# Side-chain swaps in a minibinder for a Roadblock/LAMTOR2 domain

## The starting design

The starting design is a 66-residue minibinder that rests its first and third helices against a Roadblock/LAMTOR2 domain-containing protein from Nitrospirota.

Target sequence: MNFKESLKKLSEKIDDLMGVAIAASDGIIVEEYRADPTLDLNSIVAEFGALWRTVDKTSQSVELGSSQEITIVTERAVVLVKKINPEYFLLLAVASEKNFGKGRFLLRMEAATLVEELS

Starting binder sequence: SNKEKFLKLLDLLKQIKDVKEAKTPDSKKIIKELVKEFREVFSKFKKNASPAKIRFLEETLDYALN

In silico complex, binder last:
């Protein structure tokens, strides 16, 4: 599967996309797309990846299993993080809440596609 | 294979959602045709599919249609 083509197709469907990335579990970006090339997507992925790992540890510590996705709503963005497998996650940032449902749908579909193609 | 069927079902769900959101004069007809294709592939997929994948596909179809 070509990660770059997958992210490009996803980006074409979301009007207010800020950025989307596939990253390794340690926060290193494997593939990305930015609507604005000046977006500091590296910092976003690193910081929210670290946050997700903490959430994952917490959910496991209370025996609820591995964290599958998180959504963070900030003043300027909605950030969605979706687990692909233990090695990779998807991150999507959109500028407004109007595309939150669509973004979540597309992120879930892409994650499911990648899980099947990597297996 | 069931892997190929699963990926086809995901693609059909994406198409259904796109057509639903486009709201063209032909959307209802196209959605009916896409849902028919989805159900045909899904019935074959379910024969060897995990309950988790079956539930995921059912829930996602409902979301895409509403």
């Amino acid at each position: 599967m070509n990660f770059k083509e997958s992210l490009k197709k996803l980006s074409e469907k979301i009007d207010d996309l800020m950025g989307v990335a596939i990253a390794a579990s340690d926060g290193i970006i494997v593939e990305e797309y930015r609507a604005d090339p000046t977006l500091d997507l590296n910092s976003i992925v690193a910081e929210f990846g670290a946050l997700w790992r903490t959430v994952d540890k917490t959910s496991q510590s209370v025996e609820l299993g591995s964290s599958q996705e998180i959504t963070i709503v900030t003043e300027r963005a909605v950030v969605l993080v979706k687990k692909i497998n233990p090695e990779y996650f998807l991150l999507l940032a959109v500028a407004s809440e109007k595309n939150f449902g669509k973004g979540r749908f597309l992120l879930r579909m892409e994650a499911a596609t990648l899980v099947e193609e990597l297996s | 294979s069931n892997k190929e069927k699963f990926l086809k079902l995901l693609d059909l769900l994406k198409q259904i959602k796109d057509v639903k959101e486009a709201k063209t004069p032909d959307s209802k007809k196209i959605i009916k045709e896409l849902v028919k294709e989805f159900r045909e592939v899904f019935s074959k997929f379910k024969k060897n599919a995990s309950p988790a994948k079956i539930r995921f596909l059912e829930e996602t179809l409902d979301y895409a249609l509403n």

The site is mostly helical and runs from the target's Gly101 to Ser119. From binder helix 1, Phe6, Leu7, Leu10, Leu13 and Lys14 cover the target's Met109, Ala112, Thr113 and Glu116. From helix 3, Phe56 touches Ala112, while Thr60 and Tyr63 join helix 1's Lys17 around the target's Phe105.

Polar contacts flank this core. At one end, binder Lys3 hydrogen-bonds to the backbone of the target's Glu116, and binder Lys53 pairs with its side chain. At the other, binder Asp18 and Glu21 form salt bridges with the target's Lys13 and Lys102.

All structures and outcomes here are computed predictions, with no laboratory measurement behind them. Each step alters the working design, meaning the best one so far, and is compared with it.

## Step 1: L7R+E21Q

Swap in L7R+E21Q and the design ends up a weaker predicted binder. Leu7 had packed against the target's Thr113 and Glu116, and Glu21 had paired with its Lys102. The variant has no reliable pose, so its contacts cannot be read. Either swap could be responsible, and neither is kept.

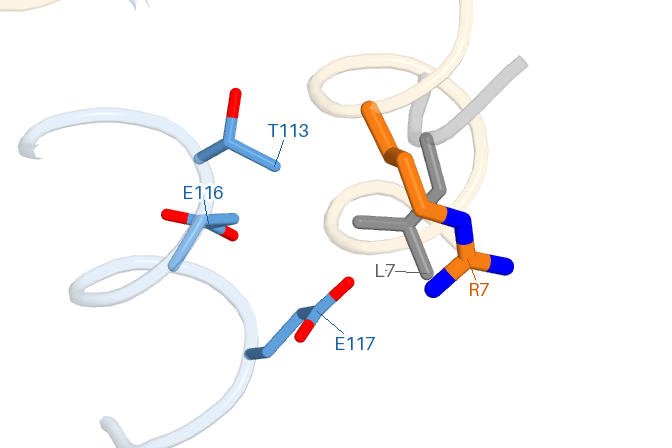
L7R beside the target's Thr113, Glu116 and Glu117, with the old side chain gray, the new one orange and target residues blue. Each close-up shows one of several predicted models, with close polar atoms joined by dashes; some don't hold up in repeat predictions, and the text doesn't count them.

## Step 2: L7H+K53M

Under L7H+K53M, predicted affinity moves downward. Histidine puts a polar ring where leucine lay against the target's Thr113 and Glu116, and methionine lacks the charge for Lys53's salt bridge to Glu116. Both are plausible costs, but the placement is uncertain and the two cannot be separated. The starting design stays.

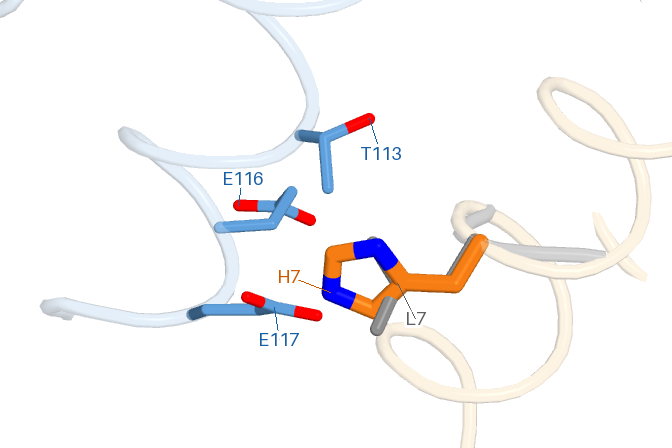
L7H near the target's Thr113, Glu116 and Glu117, with the variant laid onto the earlier design's pose.

## Step 3: L10I

Following L10I, the binder is expected to bind about as strongly as before. Leucine reaches the target's Met109, Ala112 and Thr113, whereas isoleucine, which branches nearer the backbone, keeps only Met109. Meanwhile binder Phe56 and Thr60 settle onto Met109, and Lys14 pairs with the target's Glu110, perhaps offsetting the loss. Leucine remains.

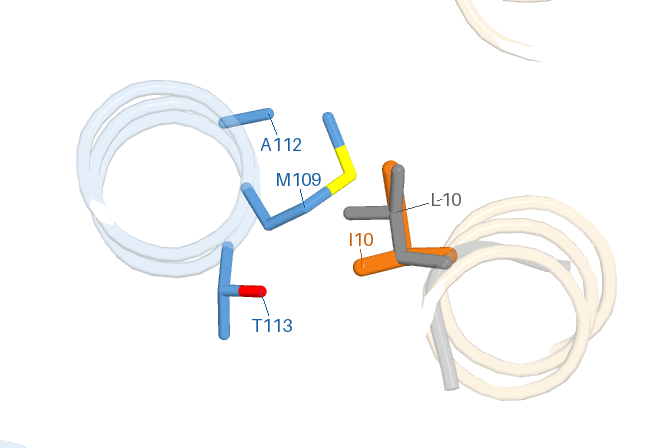
L10I with the target's Met109, Ala112 and Thr113.

## Step 4: E21Y

Modelled engagement of the target by the E21Y variant persists essentially unchanged. Tyrosine still lies against the target's Lys102 but gives up the salt bridge, and binder Phe56 and Thr60 again pick up Met109. This ion pair therefore seems dispensable, at least when packing remains. The swap is not adopted.

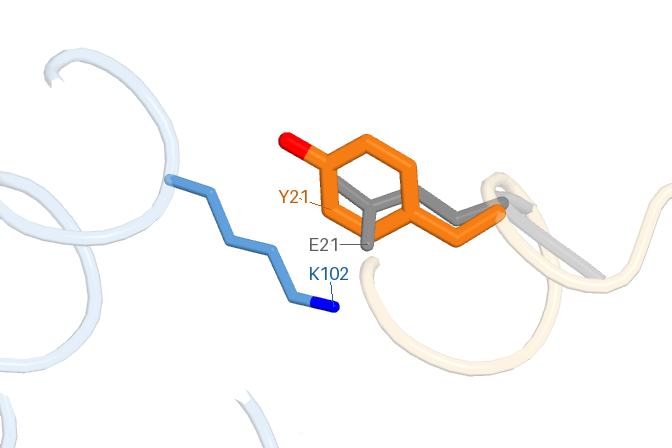
E21Y next to the target's Lys102.

## Step 5: A64V

Consider A64V. Relative to the working design, predicted affinity is raised. Alanine only grazes the target's Phe105, while valine's extra methyl groups bring it against the ring, probably burying more nonpolar surface. Binder Phe56 and Thr60 gain contact with Met109, and Tyr63 loses its hydrogen bond to the backbone of the target's Gly101. The Met109 contacts also appeared in steps 3 and 4 without a net benefit, which points to valine's own packing. A64V enters the working design.

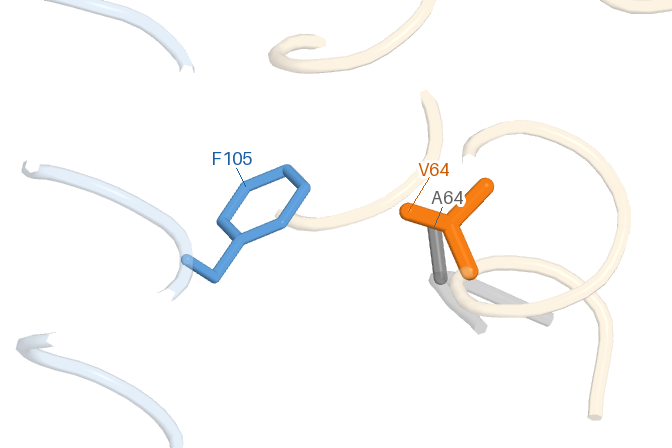
A64V beside the target's Phe105.

## Step 6: K17N

With K17N swapped in, the design becomes a stronger predicted binder. Both lysine and asparagine pack on the target's Phe105, so the contacts do not explain the gain. One possibility is that removing a positive charge helps near the target's Lys13 and Lys102. K17N is carried forward alongside A64V.

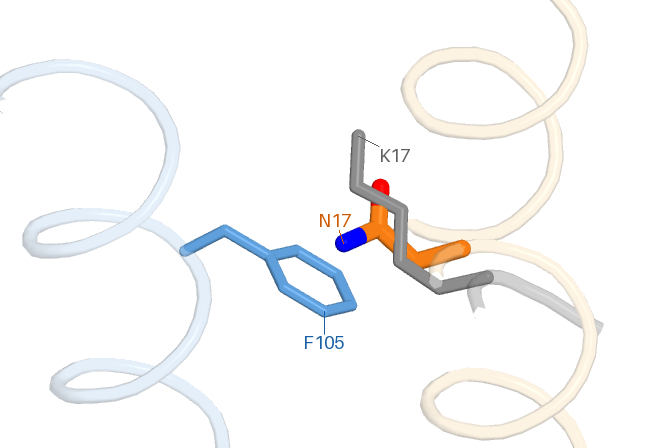
K17N beside the target's Phe105.

## Step 7: K3R+F56Y

Under K3R+F56Y, computed affinity falls. Arginine keeps lysine's packing on the target's Glu116 and adds hydrogen bonds to the backbone of Glu116 and Ser119. Tyrosine, however, only brushes the target's Arg108, Met109 and Ala112, where phenylalanine sat against the latter two.

Binder Phe6 and Leu13 also lose their contacts with Ala112 and Met109. Asp18 loses its salt bridge to the target's Lys13, and binder Lys14 comes close to that like charge while pairing with Glu110. Looser central packing may outweigh the new polar contacts, though neither swap can be singled out. Both are dropped.

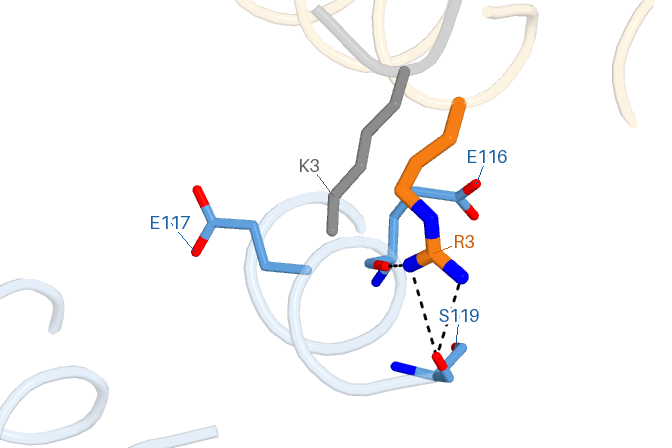
K3R with the target's Glu116, Glu117 and Ser119.

## Step 8: D18F

After D18F, predicted binding is about as strong as before. Aspartate's salt bridge to the target's Lys13 disappears, and phenylalanine finds no lasting partner. Elsewhere, binder Leu10 gains the target's Met109 as Phe56 and Thr60 leave it, and Phe6 leaves Ala112. Binder Lys3 bonds to the Glu117 backbone and Lys14 pairs with Glu110. These shifts may roughly cancel, and Asp18 stays.

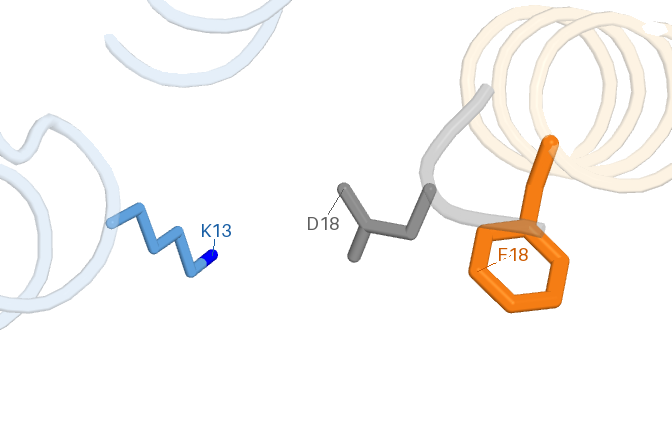
D18F near the target's Lys13.

## Step 9: K3N

Predicted engagement by the K3N variant wanes sharply. Lysine's long chain lies along the target's Glu116, which the shorter, neutral asparagine scarcely reaches. Binder Leu10 gains contact with Met109 to no net benefit. Reach, and perhaps positive charge near this acidic patch, appears to matter, so Lys3 is retained.

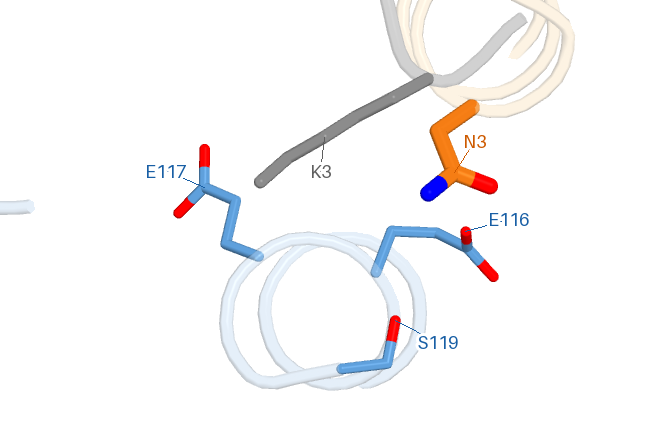
K3N with the target's Glu116, Glu117 and Ser119.

## Step 10: N17Q

Consider N17Q. Expected affinity is neither clearly raised nor lowered. Glutamine packs on the target's Phe105 as asparagine does, and binder Lys3 regains its hydrogen bond to the Glu116 backbone. That both amides serve fits the idea that step 6 helped by removing lysine's charge. Asn17 remains.

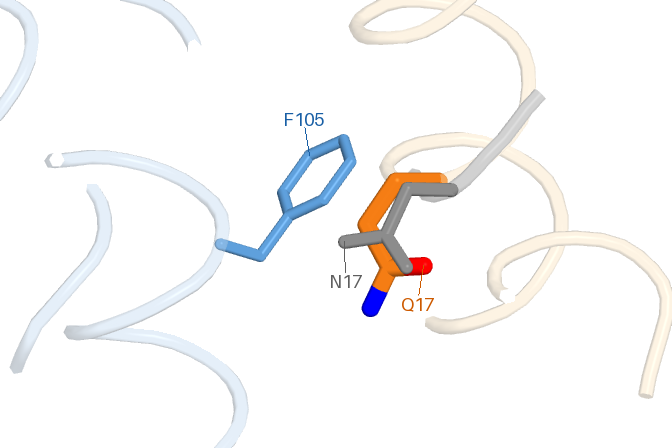
N17Q beside the target's Phe105.

## Step 11: K53R

Swap in K53R and the result is a weaker predicted binder. Arginine preserves the salt bridge to the target's Glu116 and adds packing against it. Binder Lys3 also bonds to that residue's backbone, and Leu10 reaches Met109. These contacts do not account for the decline, a reminder that added contacts need not improve a design. Lys53 is kept.

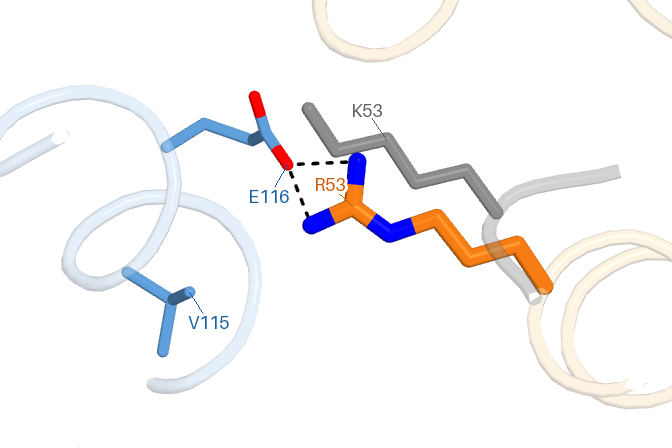
K53R with the target's Val115 and Glu116.

## Step 12: L7T

Under L7T, modelled affinity drops steeply. Leucine spans the target's Thr113 and Glu116, but the smaller, more polar threonine holds no steady contact. Binder Phe56 and Thr60 also slip off Met109, although Leu10 gains it and Lys3 bonds to the Glu116 backbone. This single swap suggests that position 7 needs leucine's nonpolar bulk, consistent with steps 1 and 2. Leu7 stays.

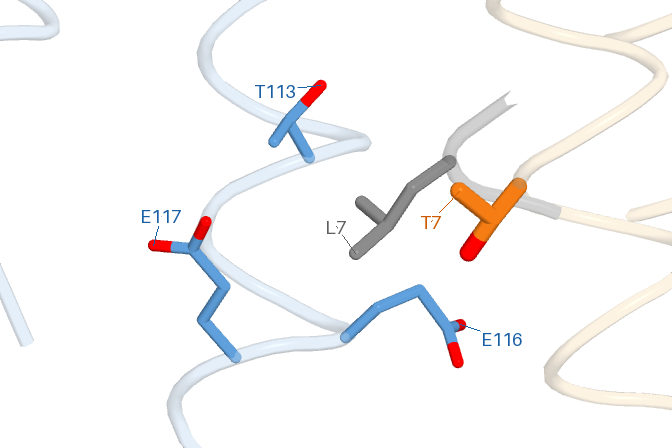
L7T with the target's Thr113, Glu116 and Glu117.

## Step 13: L10K

Following L10K, the binder is predicted to bind far more weakly, and no dependable pose emerges. In the working design, Leu10 sits on the target's Ala112 and Thr113, near the middle of the interface. Lysine would probably bury a charge there without a partner, which is costly because it must shed water. The swap is discarded.

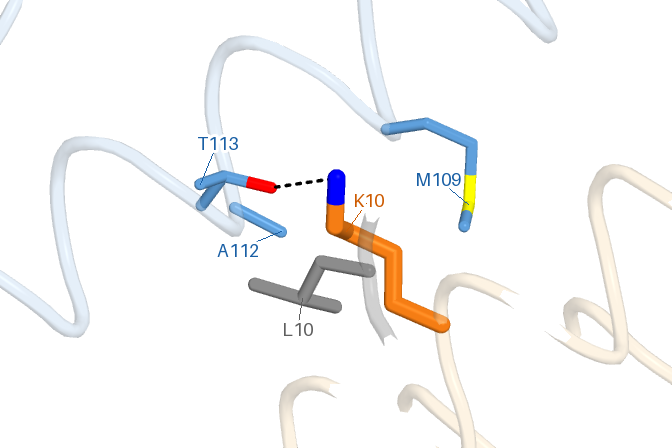
L10K with the target's Met109, Ala112 and Thr113.

## Step 14: N17D+F56I

Computed engagement by the N17D+F56I variant weakens greatly. Aspartate puts a negative charge where asparagine touched the target's Phe105, and isoleucine removes the ring that covered its Met109 and Ala112. Either could disturb a largely nonpolar surface, but the pose is too uncertain to say more. Neither is carried forward.

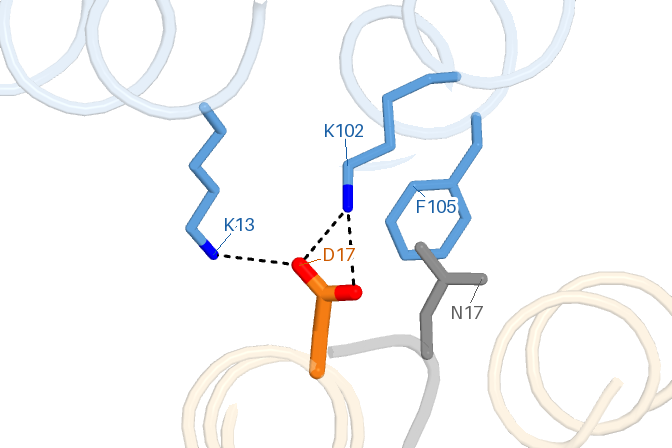
N17D with the target's Lys13, Lys102 and Phe105.

## Step 15: K14V

Consider K14V. Predicted affinity rises above that of the working design. Valine packs on the target's Met109 as lysine did, and the only other change is that binder Phe6 leaves Ala112, so the contacts offer little explanation. A compact nonpolar group may suit methionine better, and it also removes a positive charge near the target's Lys13. K14V joins the working design.

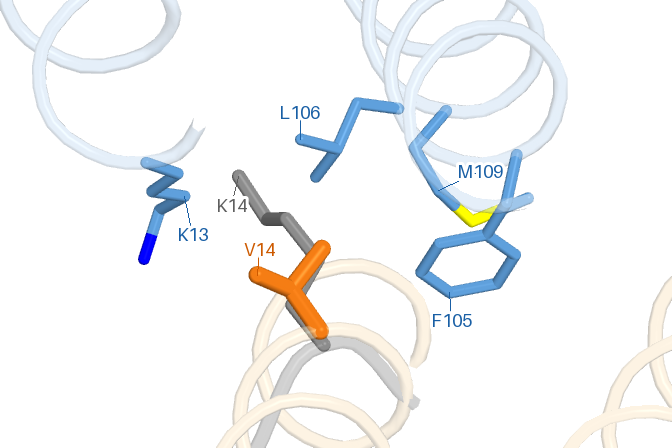
K14V with the target's Lys13, Phe105, Leu106 and Met109.

## Step 16: E21D+T60N

Swap in E21D+T60N and the design ends up a stronger predicted binder. Aspartate keeps glutamate's packing and salt bridge with the target's Lys102. Asparagine gives up threonine's contact with Phe105, stays on Met109 and adds a hydrogen bond to the target's Arg108, whose charged tip suits an amide oxygen. Binder Phe56 now also packs on Arg108, and Asp18 on the target's Lys13. Engaging Arg108 is a plausible source of the gain, but neither swap is tested alone. Both are carried forward.

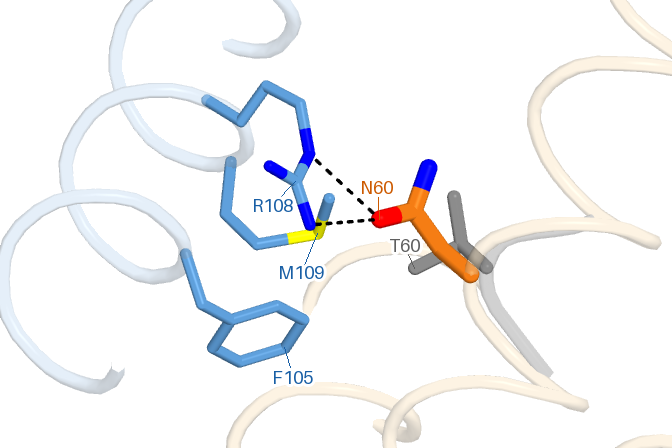
T60N with the target's Phe105, Arg108 and Met109.

## Step 17: L10W

Under L10W, expected affinity plunges, and the binder cannot be placed with confidence. Tryptophan is largely nonpolar but much bigger than the leucine resting on the target's Ala112 and Thr113, and it probably does not fit. With isoleucine tolerated and lysine not, both size and polarity seem constrained here. Leu10 is retained.

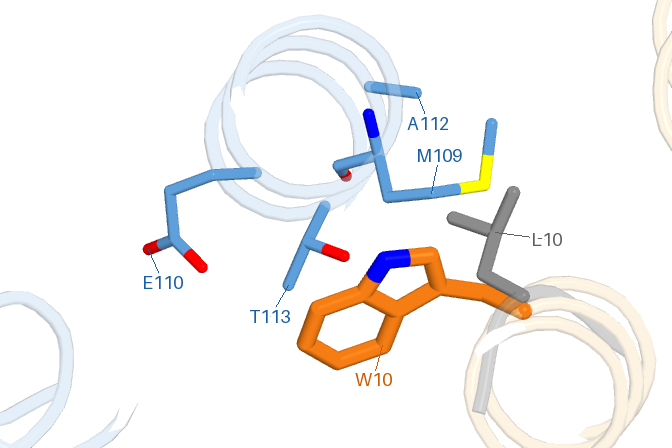
L10W near the target's Met109, Glu110, Ala112 and Thr113, with the variant laid onto the earlier design's pose.

## Step 18: K3P+K53F

Following K3P+K53F, predicted binding is far weaker, with no trustworthy pose. Both lysines had held the target's Glu116, Lys3 by packing and a backbone hydrogen bond, Lys53 by a salt bridge. Neither replacement is charged, and proline may also disturb helix 1. Their separate effects are unknown, and both are rejected.

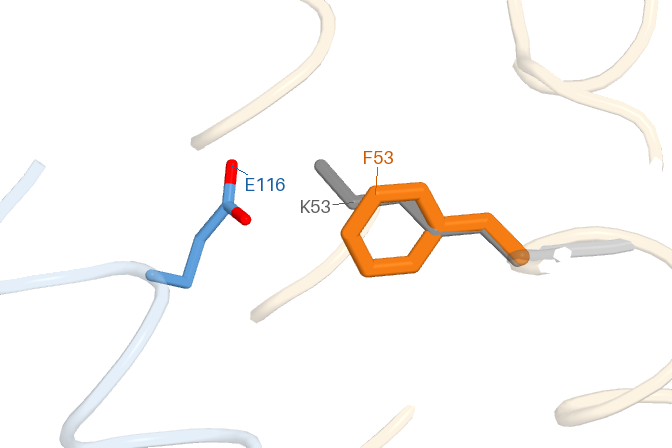
K53F near the target's Glu116, with the variant laid onto the earlier design's pose.

## The final design

The best design overall is the one from step 16, carrying K14V+K17N+E21D+T60N+A64V. It is predicted to bind far more strongly than the start, and its interface is modelled with confidence.

Final binder sequence: SNKEKFLKLLDLLVQINDVKDAKTPDSKKIIKELVKEFREVFSKFKKNASPAKIRFLEENLDYVLN

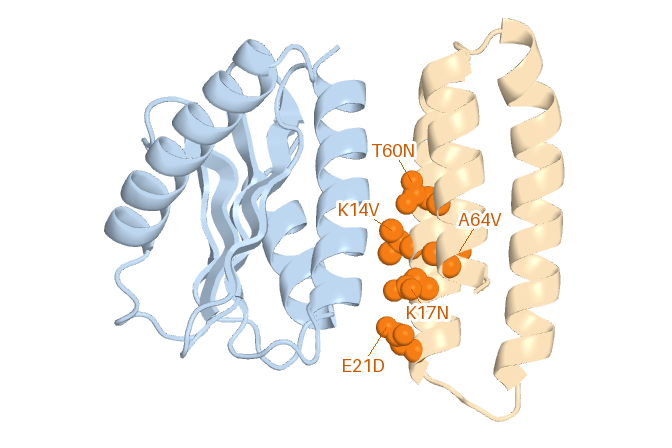
The whole final complex, with the target pale blue, the binder pale orange and the side chains that differ from the start as orange spheres.

## What this target wants from a binder

The predictions favor medium-sized nonpolar side chains over the target's Met109, Ala112 and Thr113. That means leucine at binder position 7, leucine or isoleucine at 10, and valine at 14. Phe56 is worth preserving, although its replacements were tried only in pairs. Around the target's Phe105, they favor valine at 64 and a neutral amide at 17.

At the target's Glu116, the favored partners are lysines at binder positions 3 and 53, where even arginine at 53 fares worse. Asn60, bonded to the target's Arg108, is favored in combination with Asp21. The salt bridges from binder positions 18 and 21 appear less important, since each can be lost with little predicted change.

The swaps to avoid are those that shorten the side chain at 3, put a small polar residue at 7, or force a charge or a bulky ring into position 10.